# A nanobody against a glutamine amidotransferase domain-containing protein

The target, from a Candidatus Rokubacteria bacterium: MEVARVGIVGDFDAGYEIHHTSDRALAQLGLRPQWVASSEVSAQRPEERLAGYAGLLIAPASRPYRSIAGVHAAIRFARERGVPLVGT

The starting nanobody: QVQLQESGGGLVQTGGSLRLSCKASGRTDLLGSMAWSRQAPGKQREFVASIDLYDGDTYYSGSVKGRFTVSRDNAKETVYLQMNDLKPEDSAVYYCAASYATYEGSGDYPYYYWGRGTQVTVSS

Structure prediction before any mutation:
């Protein structure tokens, strides 16, 4: 039995409380939160990193994303492939 | 609501071995990952090793890969770091860390919960 994984696309900041509460909330729902840094998402082949998640969450930025192109690619990937997406 | 307590540090000669332990207490049922980091005097804290508590996948920094092994007990309450072939540059305070999230790869991901550290000193 596999726990559904949710990819949190964004750049985790321990000093930004919303990032920590997102982790806790997803875990409390029985989901497996997994952070995906914006720079880890390929603009050309986002599926290499994002395939397999049951859903994606775009984390709010406390600072400019390391790769805005990665964030845009994640949003496009979710829309084009029908993966549930929540943005903040 | 999670407390981490490291143990097993000490003095050891070059080439020797030590096994560190990190016991988690409190609301440990939601933890997704635990990790080891270290900090030598005057240096920045650096990632050593981590374990995903859902699937048991492990990750290592390049400087320790092949020499260190991270593992856990079945209850996910204790994580271990077996350190073999120790070198003077491994001397540091070793910290245990934990998070509700999981992380793929050997990165400097910020963890939320931290222990007080245990000193490892490797003499030549």
């Amino acid at each position: 039995m596999e726990v559904a994984r949710v990819g949190i696309v964004g750049d985790f900041d321990a000093g930004y409380e919303i990032h920590h509460t997102s982790d806790r909330a997803l875990a409390q729902l029985g989901l497996r939160p997994q952070w995906v840094a914006s720079s880890e998402v390929s603009a050309q082949r986002p599926e290499e990193r994002l395939a397999g998640y049951a859903g994606l969450l775009i984390a709010p930025a406390s600072r400019p994303y390391r790769s805005i192109a990665g964030v845009h690619a994640a949003i496009r990937f979710a829309r084009e492939r029908g993966v549930p997406l929540v943005g903040t | 609501q999670v407390q981490l307590q490291e143990s097993g540090g000490g003095l050891v000669q070059t080439g020797g071995s030590l096994r560190l332990s990190c016991k988690a207490s409190g609301r440990t049922d939601l933890l997704g990952s635990m990790a080891w980091s270290r900090q030598a005097p005057g240096k920045q804290r650096e990632f050593v090793a981590s374990i995903d508590l859902y699937d048991g996948d492990t990750y290592y920094s390049g400087s320790v890969k092949g020499r260190f092994t991270v593992s856990r007990d079945n209850a996910k309450e204790t994580v271990y770091l077996q350190m073999n072939d120790l070198k003077p540059e491994d001397s540091a305070v070793y910290y245990c860390a934990a998070s509700y999230a999981t992380y793929e790869g050997s990165g400097d991901y910020p963890y939320y919960y931290w222990g007080r550290g245990t000193q490892v000193t490797v003499s030549s």

The site spanned target helices (His20, Asp23, Arg24, Ala27, Gln28, Glu40), a strand running from Arg32 to Trp35, and a loop carrying Phe12 and Ala14. Every structure here was modelled, so each effect on binding is a prediction rather than a measurement. Numbering runs sequentially along each chain, with no antibody scheme.

Initially, the binder's CDR1 touched Ala27 and Gln28, while Asp52, Tyr54 and Asp55 of CDR2 gathered around the target's Arg32. CDR3 paired with the strand through Thr102 and reached across to Phe12 and His20. All replacements were in the binder, each made on the running best and compared with it.

## The Arg32 strand and the nearby helix

We begin with Y54W+A101R. Tyr54 had rested against the target's Arg32, and Ala101 against Pro33. For this variant, predicted affinity declined. The model could not place it reliably. A bulkier ring or a long, charged side chain might have crowded the strand, but the two effects could not be separated.

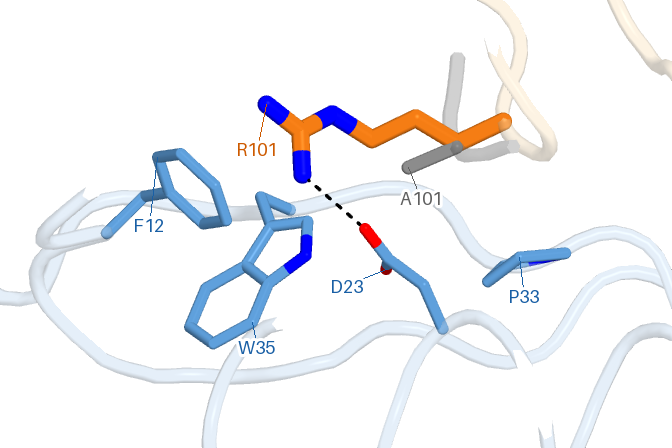
A101R near the target's Phe12, Asp23, Pro33 and Trp35, with the old side chain gray, the new one orange and target residues blue. Here and below, any dashes link polar atoms that lie close in one sampled model; the text counts only contacts that most of the models share.

Next came L31W+Y109H. The binder's Leu31 had no stable contact, and Tyr109 only grazed the target's Glu40. The pair was classed as affinity-enhancing in the prediction and became the running best. Neither new residue held onto the target, so the contacts left the gain unexplained.

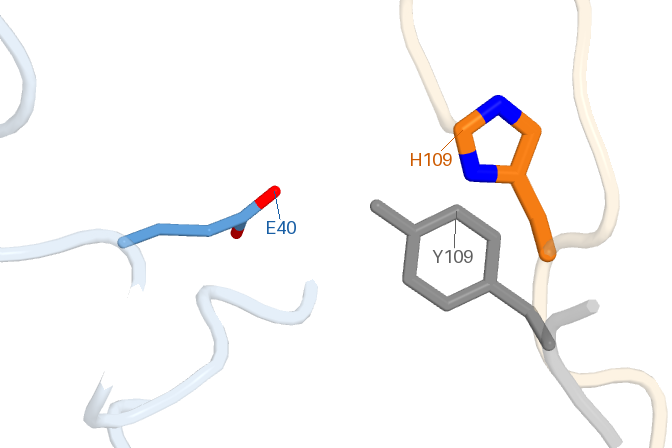
Y109H beside the target's Glu40.

The following step was L30I+Y113L. Leu30 had packed against the target's Ala27 and Gln28, while Tyr113 now lay against His20 and hydrogen-bonded to it. Per the model, the pair probably lowered affinity, and it was dropped. No dependable pose emerged. Leucine cannot make that hydrogen bond, and isoleucine branches closer to the backbone, so either could have mattered.

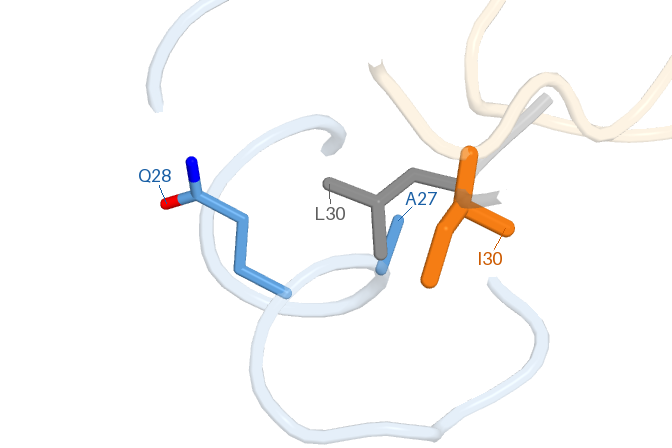
L30I beside the target's Ala27 and Gln28.

Then came Y54L. In the running best, Tyr54 touched the target's Val3 and Arg32 and hydrogen-bonded to the backbone of its Leu31. The replacement compromised predicted affinity, leaving the pose uncertain. Leucine offers neither a hydroxyl nor a flat ring to lay against arginine, which may explain the loss.

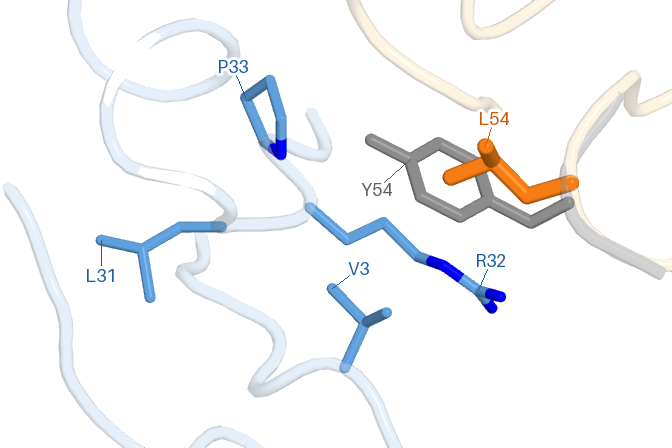
Y54L among the target's Val3, Leu31, Arg32 and Pro33.

## CDR3, from Phe12 to His20

P110L changed a CDR3 proline that sat against the target's Phe12. For this variant, computed affinity improved, and it was carried forward. Leucine kept the Phe12 contact, and the binder's Thr102 gained a backbone hydrogen bond with Trp35. A longer hydrophobic side chain plausibly suited the aromatic surface, while removing proline may have let the loop settle along the strand.

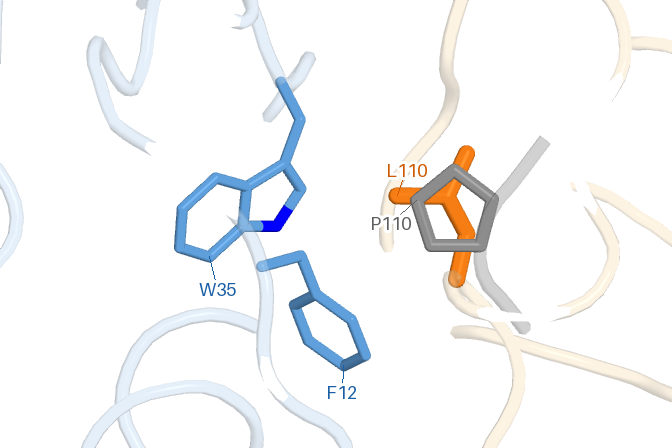
P110L next to the target's Phe12 and Trp35.

S106P involved a CDR3 serine with no lasting target contact. The prediction classed it as affinity-enhancing, making it the running best. Proline made no steady contact either, but the binder's Glu104 regained a salt bridge it had initially made with Arg5, and Tyr103 left Trp35. Proline restricts the backbone, so it may have favored a useful loop shape.

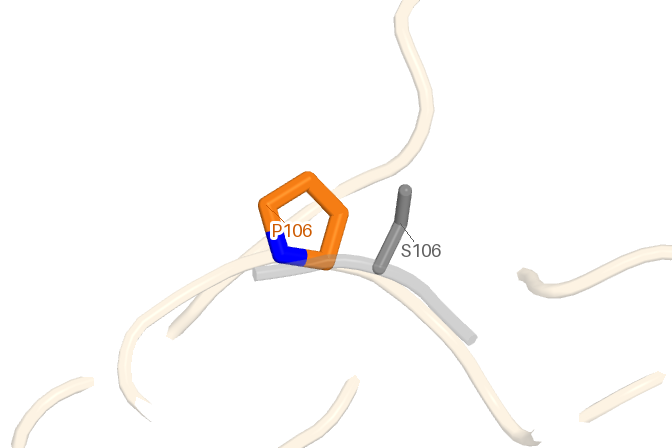
S106P, with no target residue close enough to be drawn.

Y113L was then tried alone, when Tyr113 only brushed the target's His20 and Arg24. Per the model, it probably lowered affinity. Leucine made no stable contact, although the binder's Tyr112 picked up packing and a hydrogen bond with Asp23, and Tyr103 returned to Trp35. Those gains did not rescue it, suggesting that Tyr113 helped position the loop.

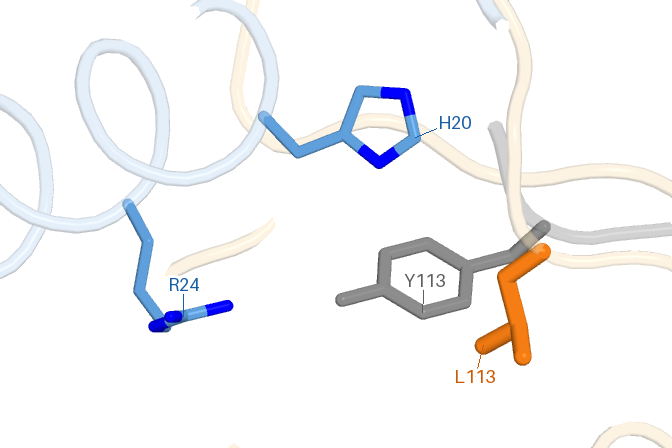
Y113L near the target's His20 and Arg24.

## Around the edges of the contact

L53N altered a CDR2 leucine that had no persistent contact with the target. It weakened predicted binding and was set aside. Asparagine also stayed clear of the target, so the interface offered no explanation, though leucine may have supported the binder's own packing.

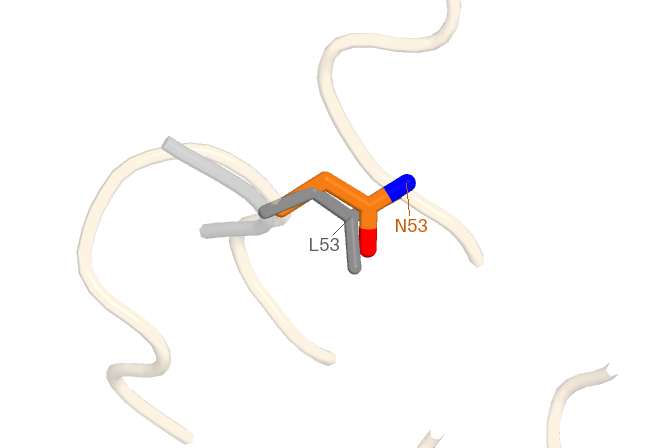
L53N, with no target residue near enough to appear.

In the next step, Y111S, the original CDR3 tyrosine had only skimmed the target's Phe12 and Ala14. For this variant, modelled affinity fell sharply, and no convincing pose was found. Such light contact hardly accounted for so large a loss. Perhaps the ring braced CDR3 in a way that a small serine could not.

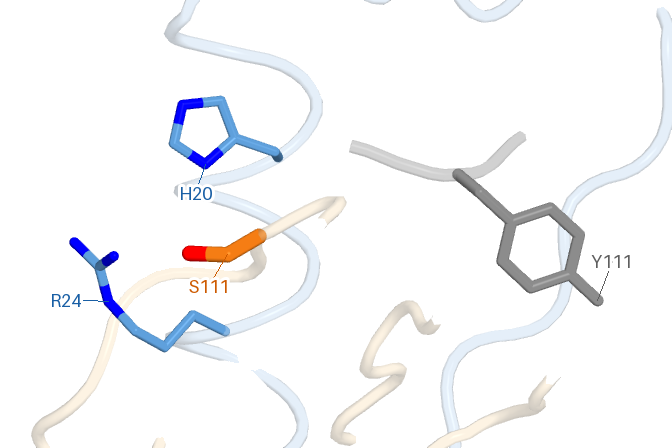
Y111S laid onto the earlier design's pose, with the target's His20 and Arg24.

D55Y+Y112S changed two loops at once. Asp55 no longer held its initial salt bridge to the target's Arg32, while Tyr112 packed against Ala14 and His20. The prediction classed the pair as strongly affinity-reducing. The model could not settle on a complex. Losing the Tyr112 ring was a plausible cause, but added bulk at position 55 could also have contributed.

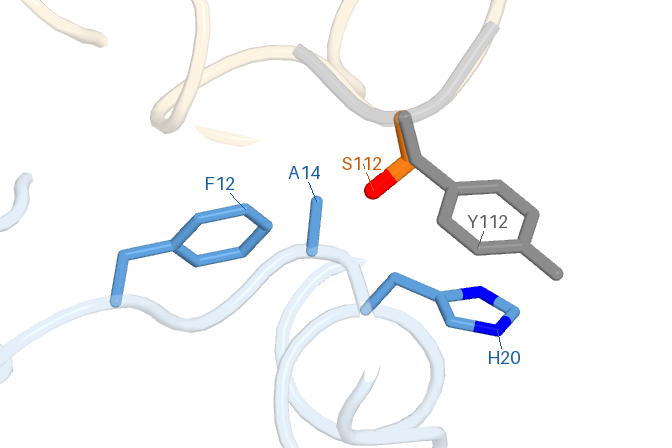
Y112S laid onto the earlier design's pose, near the target's Phe12, Ala14 and His20.

Y54R returned to the tyrosine resting on the target's Val3 and Arg32. Per the model, it probably lowered affinity. Arginine still packed against Arg32 but brought like charges together, and the binder's Glu104 lost its bridge to Arg5. Repulsion likely contributed, although uncharged leucine had also fared worse, pointing to a preference for tyrosine's particular shape and chemistry.

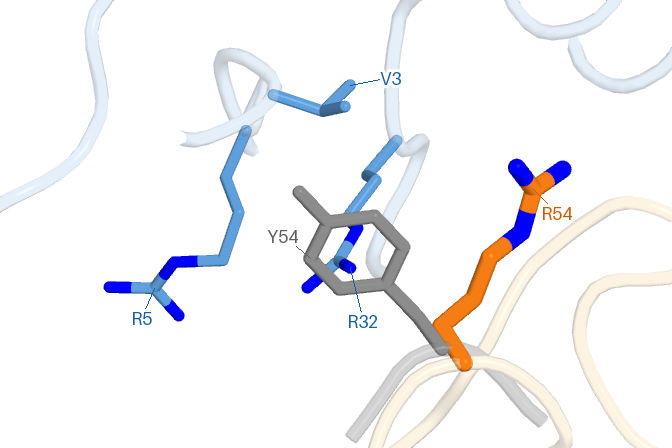
Y54R beside the target's Val3, Arg5 and Arg32.

S99A removed the hydroxyl from a CDR3 serine that lightly touched the target's Asp23. The replacement compromised predicted affinity and was not kept. Alanine had no steady contact, so a small polar group may have been better suited beside that carboxylate.

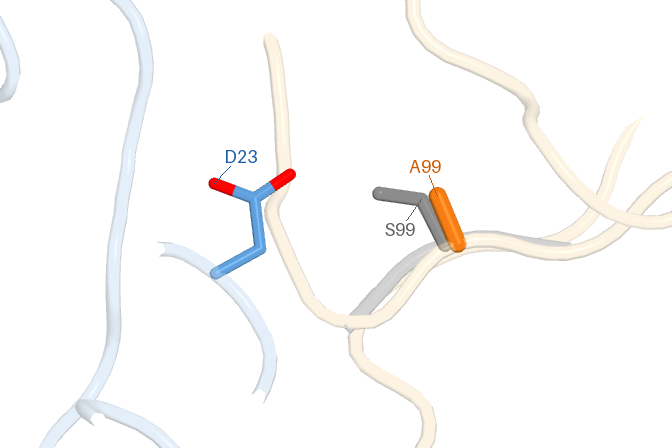
S99A near the target's Asp23.

## The aromatic patch and its surroundings

The next step was D55N+L110I. Asp55 had no stable target contact, and Leu110 by now lay against both Phe12 and Trp35. For this variant, predicted affinity improved, giving a new running best. Isoleucine kept both aromatic partners and Asn55 grazed Arg32, while the binder's Glu104 lost its Arg5 bridge and its packing on Gln34. Isoleucine may have fitted more snugly, but neither replacement was tested alone.

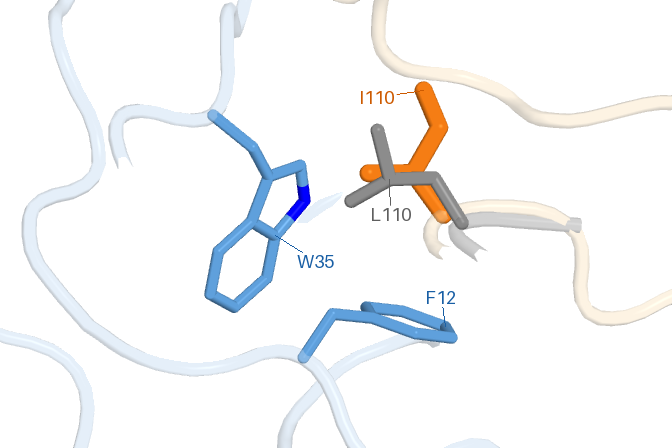
L110I against the target's Phe12 and Trp35.

I110F put a ring where isoleucine had touched the target's Phe12 and Trp35. It was classed as strongly affinity-reducing in the prediction. Phenylalanine retained only Phe12, and the binder's Tyr112 lost Ala14, although Tyr103 gained Trp35 and Glu104 regained Gln34. The rigid ring was probably too bulky to sit the same way, shifting its neighbors.

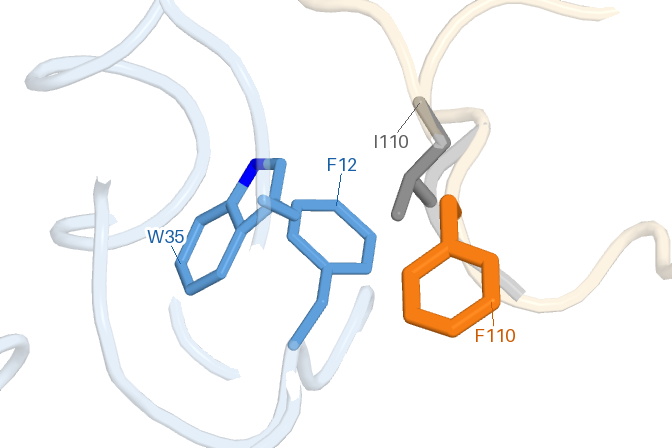
I110F with the target's Phe12 and Trp35.

I110T replaced that same isoleucine, packed on Phe12 and Trp35, with a smaller, polar residue. Per the model, it probably lowered affinity a great deal. Threonine also kept only Phe12, and the binder's Tyr103 lost its packing and hydrogen bond with Glu40. Threonine branches as isoleucine does, so the patch seemed to need hydrophobic reach beyond branching alone.

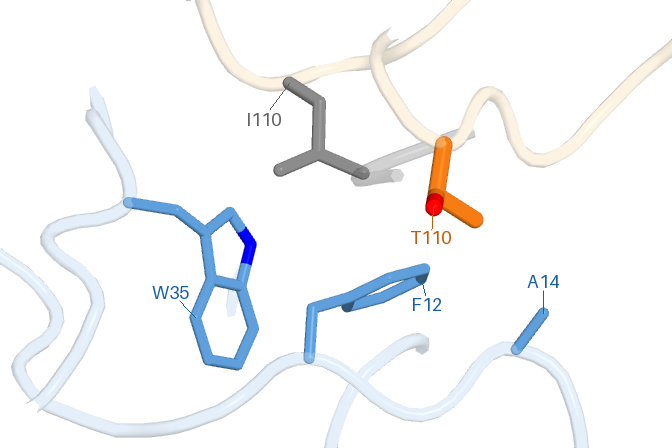
I110T near the target's Phe12, Ala14 and Trp35.

Y100R+Y112N exchanged two CDR3 tyrosines. Tyr100 had covered the target's Asp23, Arg24 and Ala27, and Tyr112 had covered Ala14 and His20. The pair severely compromised predicted affinity, and no trustworthy pose remained. Both broad packing surfaces were gone, and arginine might have been repelled by Arg24, but the individual effects were unresolved.

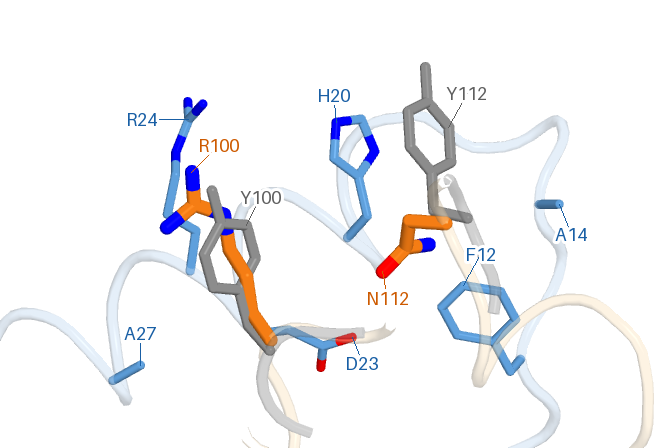
Y100R+Y112N laid onto the earlier design's pose, with the target's Phe12, Ala14, His20, Asp23, Arg24 and Ala27.

## The whole interface

The best design overall carried L31W+D55N+S106P+Y109H+P110I: QVQLQESGGGLVQTGGSLRLSCKASGRTDLWGSMAWSRQAPGKQREFVASIDLYNGDTYYSGSVKGRFTVSRDNAKETVYLQMNDLKPEDSAVYYCAASYATYEGPGDHIYYYWGRGTQVTVSS

It was predicted to bind far better than the starting nanobody, with a confidently modelled interface.

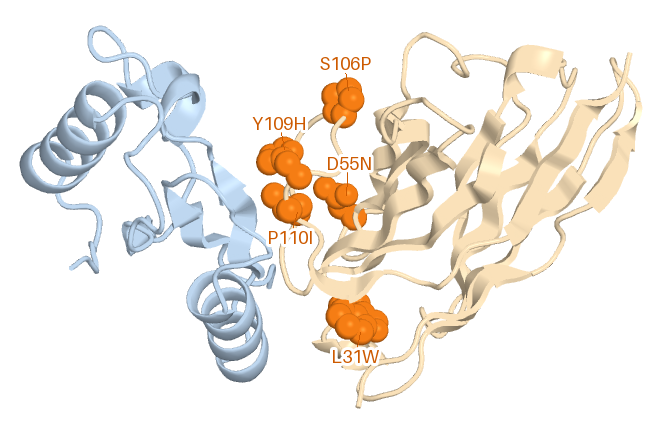
The final complex, with the target pale blue, the binder pale orange and side chains that differ from the start as orange spheres.

So what does this target want? The predictions favor a CDR3 that pairs with its strand, with Thr102 making backbone hydrogen bonds to Pro33 and Trp35 and a further bond to Gln34. Alongside, small Ala101 fits against Asp23 and Pro33, and Tyr103 bonds to Glu40. Position 110 is best served by a medium-sized aliphatic side chain, isoleucine or leucine, against Phe12 and Trp35. Phenylalanine and threonine are disfavored there.

At the target's Arg32, the predictions favor the binder's acidic Asp52 and aromatic Tyr54, with leucine or a positive charge at 54 best avoided. Leu30 rests on Gln28, Tyr100 on Asp23, Arg24 and Ala27, and Tyr112 on Ala14 and His20. These are worth keeping, although they were only ever changed in pairs. The Glu104 salt bridges appear dispensable.

Finally, the predictions favor proline at 106 and retaining Leu53, Ser99, Tyr111 and Tyr113. Avoid trimming a residue or swapping its chemistry merely because it makes little contact with the target, since it may be holding a binding loop in shape.